# Substitutions in a minibinder against a RelE/ParE family toxin

The target is a type II toxin-antitoxin system RelE/ParE family toxin from Planococcus.

Target sequence: MRKHEIVELGNMEAFQSMLLINAQQEQQTKKPGVWSSLLATYIRQREIISYNPYPESNEFEPDDEVPPSIKLLTRNIDPRFENELYRWGLQNFSVANYRIIFAVYDYYKVLLLHVFDKQYNNDVKREDIKPAELVYDEYLGQFPSKYR

Starting binder sequence: MDKEKIEELLKLSYEEQQKEIKKLQESGMSFDDAAGYFAFLSIAFDKAIKKGDKKKAKEYESLMYLFLLYIFKIKENQ

This is the structural model for those sequences.
């Protein structure tokens, strides 16, 4: 299994900084909690995705690990990106219901495009997908794919 | 991430752990490596809590937060 390079785009650097800051704040209060757990889950699932970014990575992992929740986005997307955008669910019931939208680029890169807190129960809305599409479109313009 | 390194660190005093992690920092340990140590220790902490092993939970918690502090230093320097 070839390891993919994870490329952080859009608001992903800010998201990682927010997770780190919140987890550090829990450390200072001597109370590991939801942010420490969410950071650990993000890091672990990021590693799993780097080896297999597709929905099959939802399959059972070794004991005591939570597999990533990955789905292909099929609704509310620009037709140019049909069958190219996935969402990775990262949630903790107390604080957040994050979705990370990503694409697999040239079979050896995972482009993390956009993250948002999904505060609704329906399919991912167009307004939450569009920022990821803008970032992806910009990336494709800078780095034309060999396979498109 | 090296599980044998974690087992070695767990045998050390807190002050010795700080010195060893500082050596790792000075040798240029990557964000991904440091994050891997943190994530493994966080999972181990959760297991120790579920089993009621408070002593082991405290040991994991202390060490995982040393790695978290190191991760913060990497981000500050970027």
């Amino acid at each position: 299994m070839r390891k993919h390079e994870i490329v952080e785009l859009g608001n992903m650097e800010a998201f990682q900084s927010m997770l780190l800051i919140n987890a550090q704040q829990e450390q200072q209060t001597k109370k590991p909690g939801v942010w420490s757990s969410l950071l650990a889950t993000y890091i672990r699932q990021r590693e799993i995705i780097s080896y297999n970014p597709y929905p099959e990575s939802n399959e059972f992992e070794p004991d005591d690990e939570v597999p990533p929740s990955i789905k292909l986005l099929t609704r509310n997307i620009d037709p140019r990106f049909e069958n190219e955008l996935y969402r990775w669910g990262l949630q903790n019931f107390s604080v957040a219901n994050y979705r990370i939208i990503f694409a697999v680029y040239d079979y050896y890169k995972v482009l993390l495009l956009h993250v948002f807190d999904k505060q609704y129960n329906n399919d991912v809305k167009r307004e939450d997908i569009k920022p990821a599409e803008l970032v992806y479109d910009e990336y494709l313009g800078q780095f034309p794919s060999k396979y498109r | 991430m090296d599980k044998e390194k974690i087992e070695e660190l767990l045998k050390l005093s807190y002050e010795e752990q700080q010195k060893e992690i500082k050596k790792l920092q000075e040798s240029g340990m990557s964000f991904d490596d440091a994050a891997g140590y943190f994530a493994f220790l966080s999972i181990a902490f959760d297991k120790a809590i579920k089993k009621g092993d408070k002593k082991k939970a405290k040991e994991y918690e202390s060490l995982m937060y040393l790695f978290l502090l190191y991760i913060f230093k990497i981000k500050e320097n970027q």

All structures and effects on binding described here are predicted by computation, and none comes from an experiment.

1. What happens when Y65->W puts a larger aromatic ring in the binder's fourth helix? Result: The design comes out about level with the start in the prediction. Y65 rests against target Q27, and W65 keeps that contact while also reaching target Q24 and Q28. The broader ring touches more of the target with no computed advantage, so the starting design remains the running best.

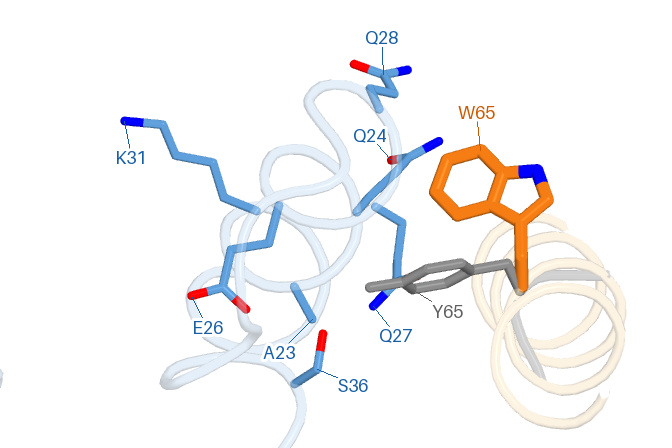
Binder Y65->W, with the old side chain in gray, the new one in orange and target residues, including Q24, Q27 and Q28, in blue. These views use one predicted model apiece and draw its polar contacts as dashes; the description keeps to bonds found in a majority of the models.

2. How does the binder fare with E61->A, which removes a negative charge from its fourth helix? Result: This substitution is strongly disfavored by the calculation. E61 has no stable contact with the target in the starting design, yet with alanine the binder can no longer be placed reliably. The contacts do not explain the loss.

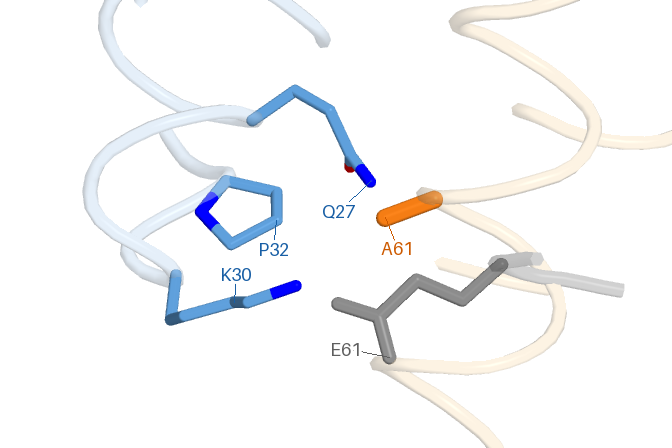
Binder E61->A, shown with target Q27, K30 and P32.

3. What is the effect of F38->L, which trades a ring for a smaller, branched side chain in the binder's third helix? Result: It is predicted to destabilize the complex greatly. F38 lies against target L39 and A40, whereas the leucine design has no well-defined bound arrangement. Both side chains are nonpolar, so this hydrophobic patch probably depends on the size or flat shape of the ring as well.

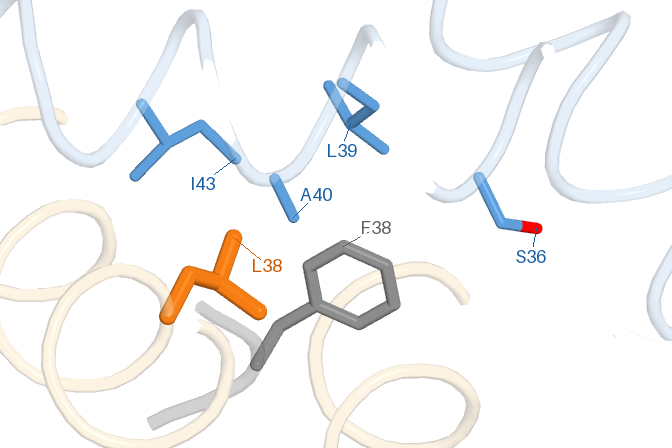
Binder F38->L, shown with target S36, L39, A40 and I43.

4. How does the opposite exchange, L68->F, play out in the binder's fourth helix? Result: The design comes out far behind in the prediction. L68 sits against the small target residue A23, and with phenylalanine the binder's placement becomes uncertain. An alanine lets a neighboring helix come close, which may leave too little room for a rigid ring.

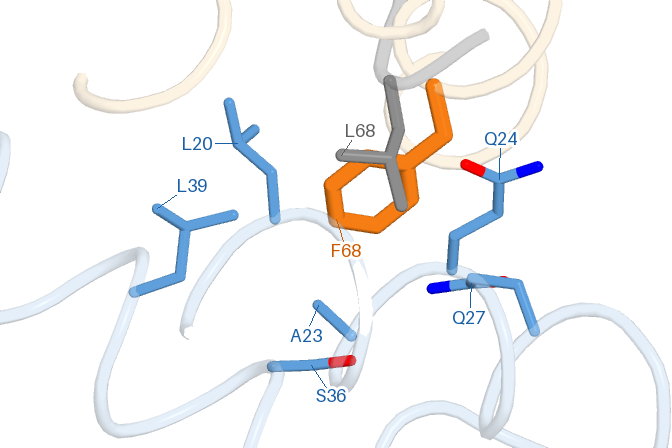
Binder L68->F among target L20, A23, Q24 and Q27.

5. What follows from placing proline in the binder's fourth helix with E61->P? Result: The calculation disfavors it. The glutamate makes no lasting target contact, and the proline design yields no dependable model of the complex. Proline can disrupt a helix, but helix-friendly alanine also loses here, which suggests that the glutamate itself contributes something the contacts do not show.

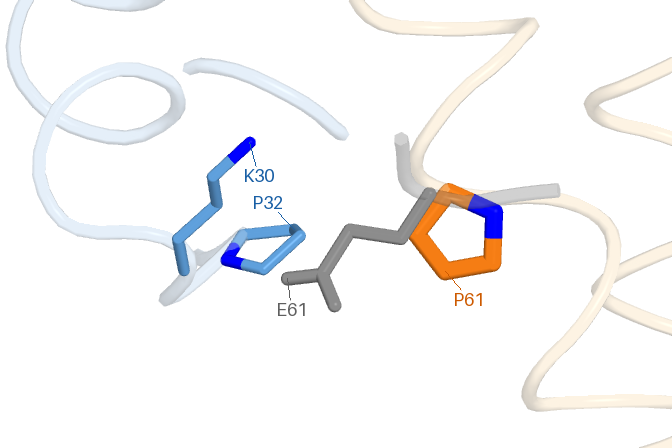
Binder E61->P, shown with target K30 and P32.

6. What does A39->V, a modest enlargement in the binder's third helix, do? Result: It is predicted to destabilize the complex. Binder A39 nestles against target I43, while the valine design cannot be positioned with confidence. Valine is bulkier and less suited to a helix than alanine, and either property could disturb a close fit.

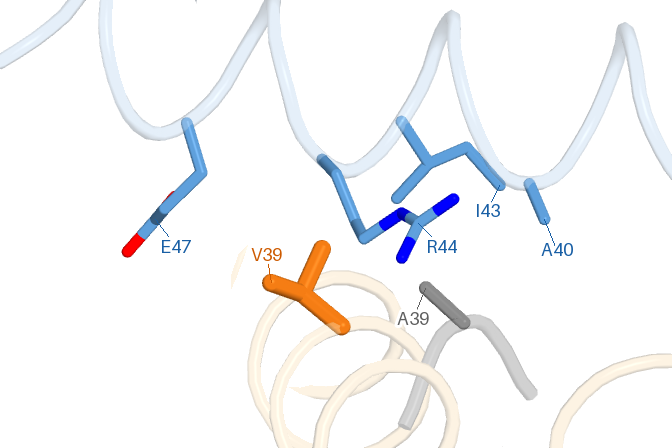
Binder A39->V near target A40, I43 and R44.

7. What about A39->R, which puts a long, positively charged side chain at the same binder position? Result: This design falls far behind the running best in the prediction. The alanine's contact with target I43 gives way to an uncertain binding arrangement, so no new interaction can be assigned to the arginine. Taken with valine, this suggests a site with room for only a small residue.

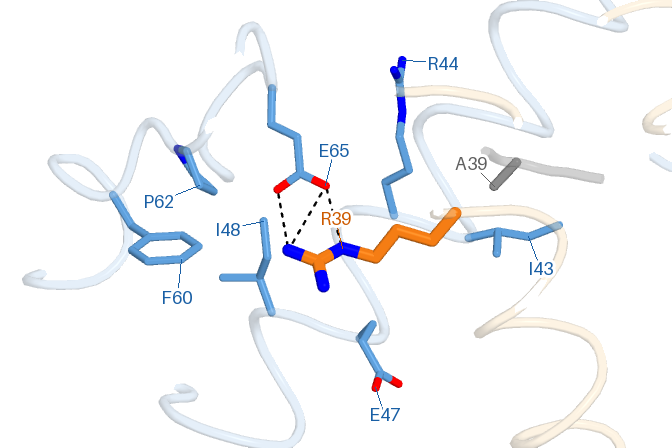
Binder A39->R, shown with target I43, R44, E47 and E65.

8. How does the complex respond to S42->Y, which adds an aromatic ring to the binder's third helix? Result: The substitution is predicted to stabilize the complex greatly. S42 only grazes target S36 and A40, whereas Y42 packs against both and against target S37. Elsewhere, binder A39 gains a contact with target A40, and binder M64 with target P32. The ring probably fills space over these small target side chains and helps both binder helices settle. This design becomes the running best, and Y42 is carried forward.

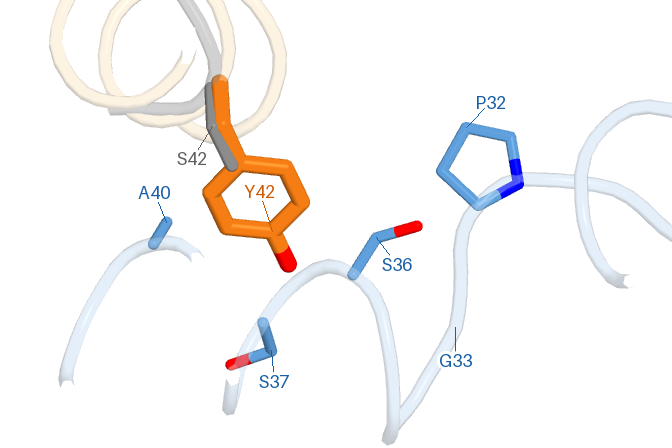
Binder S42->Y, shown with target P32, S36, S37 and A40.

9. With Y42 in place, what comes of I71->F in the binder's fourth helix? Result: It is heavily disfavored by the calculation. I71 makes a hydrophobic contact with target L20, but F71 finds no steady partner. Binder L68 also shifts from target Q24 to Q27. The ring seems unable to take the branched side chain's place, and it may nudge the helix out of position.

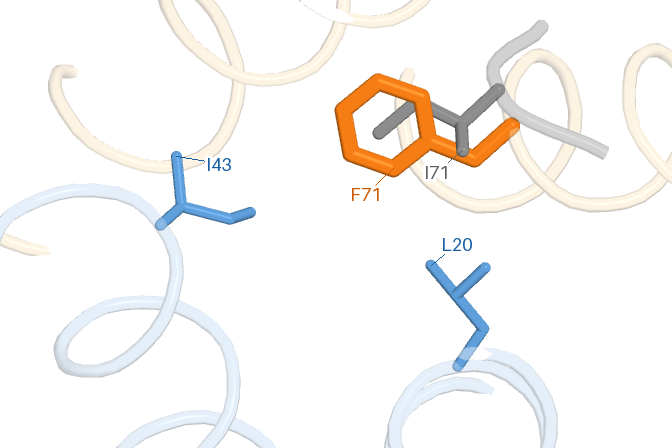
Binder I71->F, shown with target L20 and I43.

10. What happens when F31->G removes a binder side chain altogether? Result: The design comes out behind in the prediction. In the running best, F31 leans on target Q16. Glycine holds no such contact, and the salt bridge between binder D32 and target R46 disappears too. The missing ring, or glycine's flexibility, may loosen this part of the third helix enough to separate the neighboring charge pair.

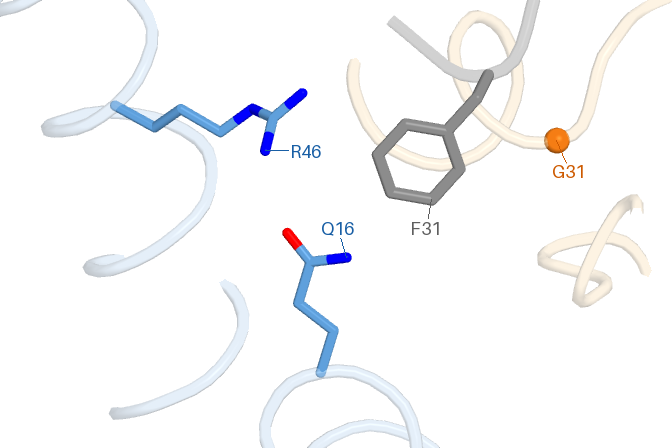
Binder F31->G, shown with target Q16 and R46.

11. How does Y65->L, which removes a ring and its hydroxyl from the binder, compare with the running best? Result: Leucine is predicted to destabilize the complex. With Y42 present, Y65 contacts target Q27 and P32 and forms a hydrogen bond to target S36. L65 merely brushes Q27, although binder L69 picks up a contact with target Q24. Leucine may be too short to cover the surface that tyrosine reaches.

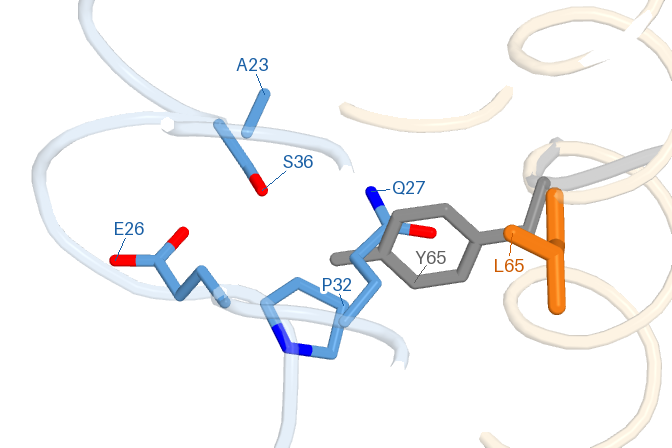
Binder Y65->L near target Q27, P32 and S36.

12. What is the outcome of G36->R, which adds a charged side chain to the binder's third helix? Result: The substitution is disfavored by the calculation. G36 scarcely meets target I43, while R36 lies against target E47, and binder L68 gains a contact with target Q27. Despite their opposite charges, the arginine and glutamate show no salt bridge. The added contacts leave the setback unexplained.

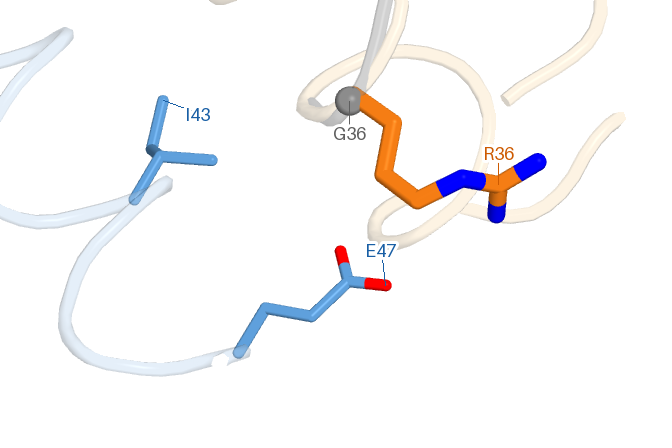
Binder G36->R, shown with target I43 and E47.

13. Where does Y65->K, with its long, flexible side chain, leave the binder? Result: The prediction is essentially unchanged, and the running best keeps Y65. K65 retains the tyrosine's packing against target Q27 but gives up the contact with target P32 and the hydrogen bond to target S36. The comparison with leucine suggests that a firm contact with Q27 matters more than that hydrogen bond.

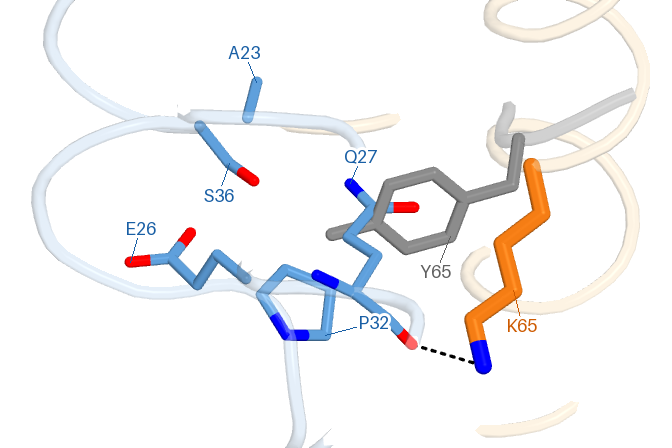
Binder Y65->K near target E26, Q27, P32 and S36.

14. What does the calculation make of A35->F in the binder's third helix? Result: It is predicted to destabilize the complex severely. A35 fits against target I43, and F35 keeps that partner while adding target Q16. The contacts alone do not account for the drop, though a large ring could be crowding a place where the two helices otherwise sit close together.

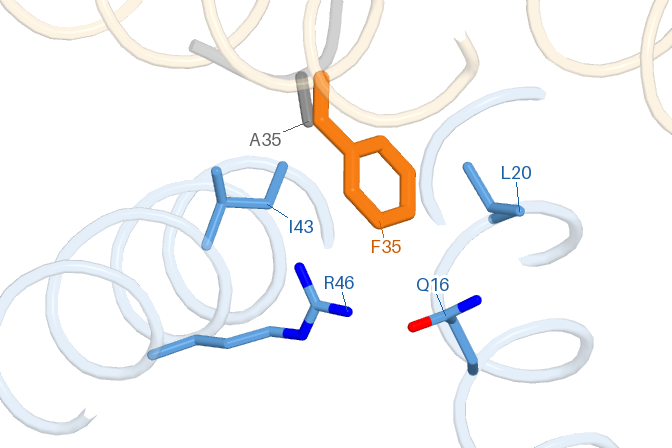
Binder A35->F among target Q16, L20, I43 and R46.

15. How does Y65->W fare in the binder that now carries Y42? Result: The design comes out ahead in the prediction. W65 preserves the tyrosine's contacts with target Q27 and P32, adds target E26 and loses the hydrogen bond to target S36. Wider packing by the ring plausibly outweighs the lost bond. In design 1 the same substitution is neutral and touches target Q24, Q27 and Q28, so Y42 appears to change how the ring meets the target. This design becomes the running best, with Y42 and W65 both carried forward.

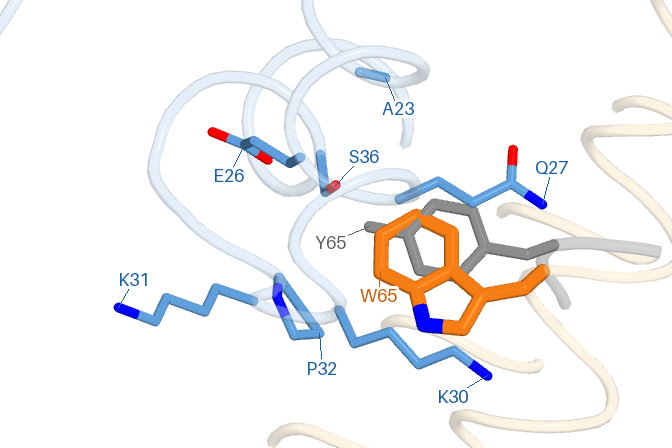
Binder Y65->W, shown with target E26, Q27, P32 and S36.

16. What results from G36->L, which adds a nonpolar side chain to the binder's third helix? Result: The calculation shows no real preference, and the running best keeps G36. Glycine makes only glancing contact with target I43, whereas L36 rests on target E47. Binder W65 also gains target K30, and binder L69 gains target Q27. As with arginine, reaching E47 brings no predicted benefit, but leucine's neutrality suggests that bulk alone is tolerated here.

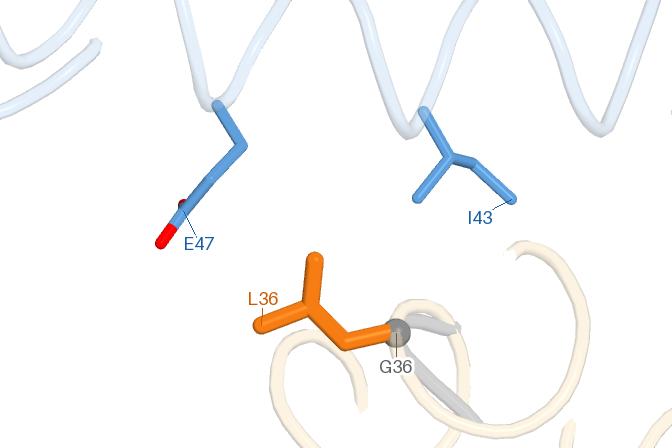
Binder G36->L, shown with target I43 and E47.

The best design overall is design 15, which combines S42->Y and Y65->W. It comes out far ahead of the start in the prediction, and its interface is modelled with confidence.

Final binder sequence: MDKEKIEELLKLSYEEQQKEIKKLQESGMSFDDAAGYFAFLYIAFDKAIKKGDKKKAKEYESLMWLFLLYIFKIKENQ

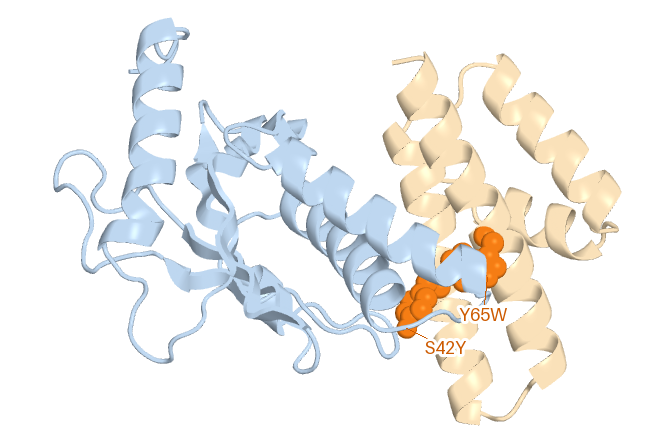
The whole final complex, with the target in pale blue, the binder in pale orange and the side chains from S42->Y and Y65->W as orange spheres.

The predictions favor a binder whose third helix pairs aromatic rings with small residues. Binder F38 covers target S36, L39 and A40 and is much preferred to leucine. Binder Y42, the source of the largest computed gain, spreads over target P32, S36, S37 and A40. Alanine is favored at binder positions 35 and 39, both facing target I43. Binder F31 is preferred to glycine, perhaps because it supports the salt bridge from binder D32 to target R46.

On the fourth helix, the predictions favor a side chain at binder position 65 that reaches target Q27, with tryptophan the best of those tried once Y42 is present. Branched nonpolar residues suit binder L68, against target A23 and Q24, and binder I71, against target L20. Binder E61, which touches target P32 in the final model, is preferred to both replacements. Binder I43, F45, M64, F72 and K75 also line the interface, but their preferences are untested.

The calculations argue against enlarging binder A35 or A39, putting phenylalanine at binder position 68 or 71, and placing arginine at 36 or leucine at 65. They appear to reward a side chain that fits its particular site, since extra contacts often bring no predicted gain.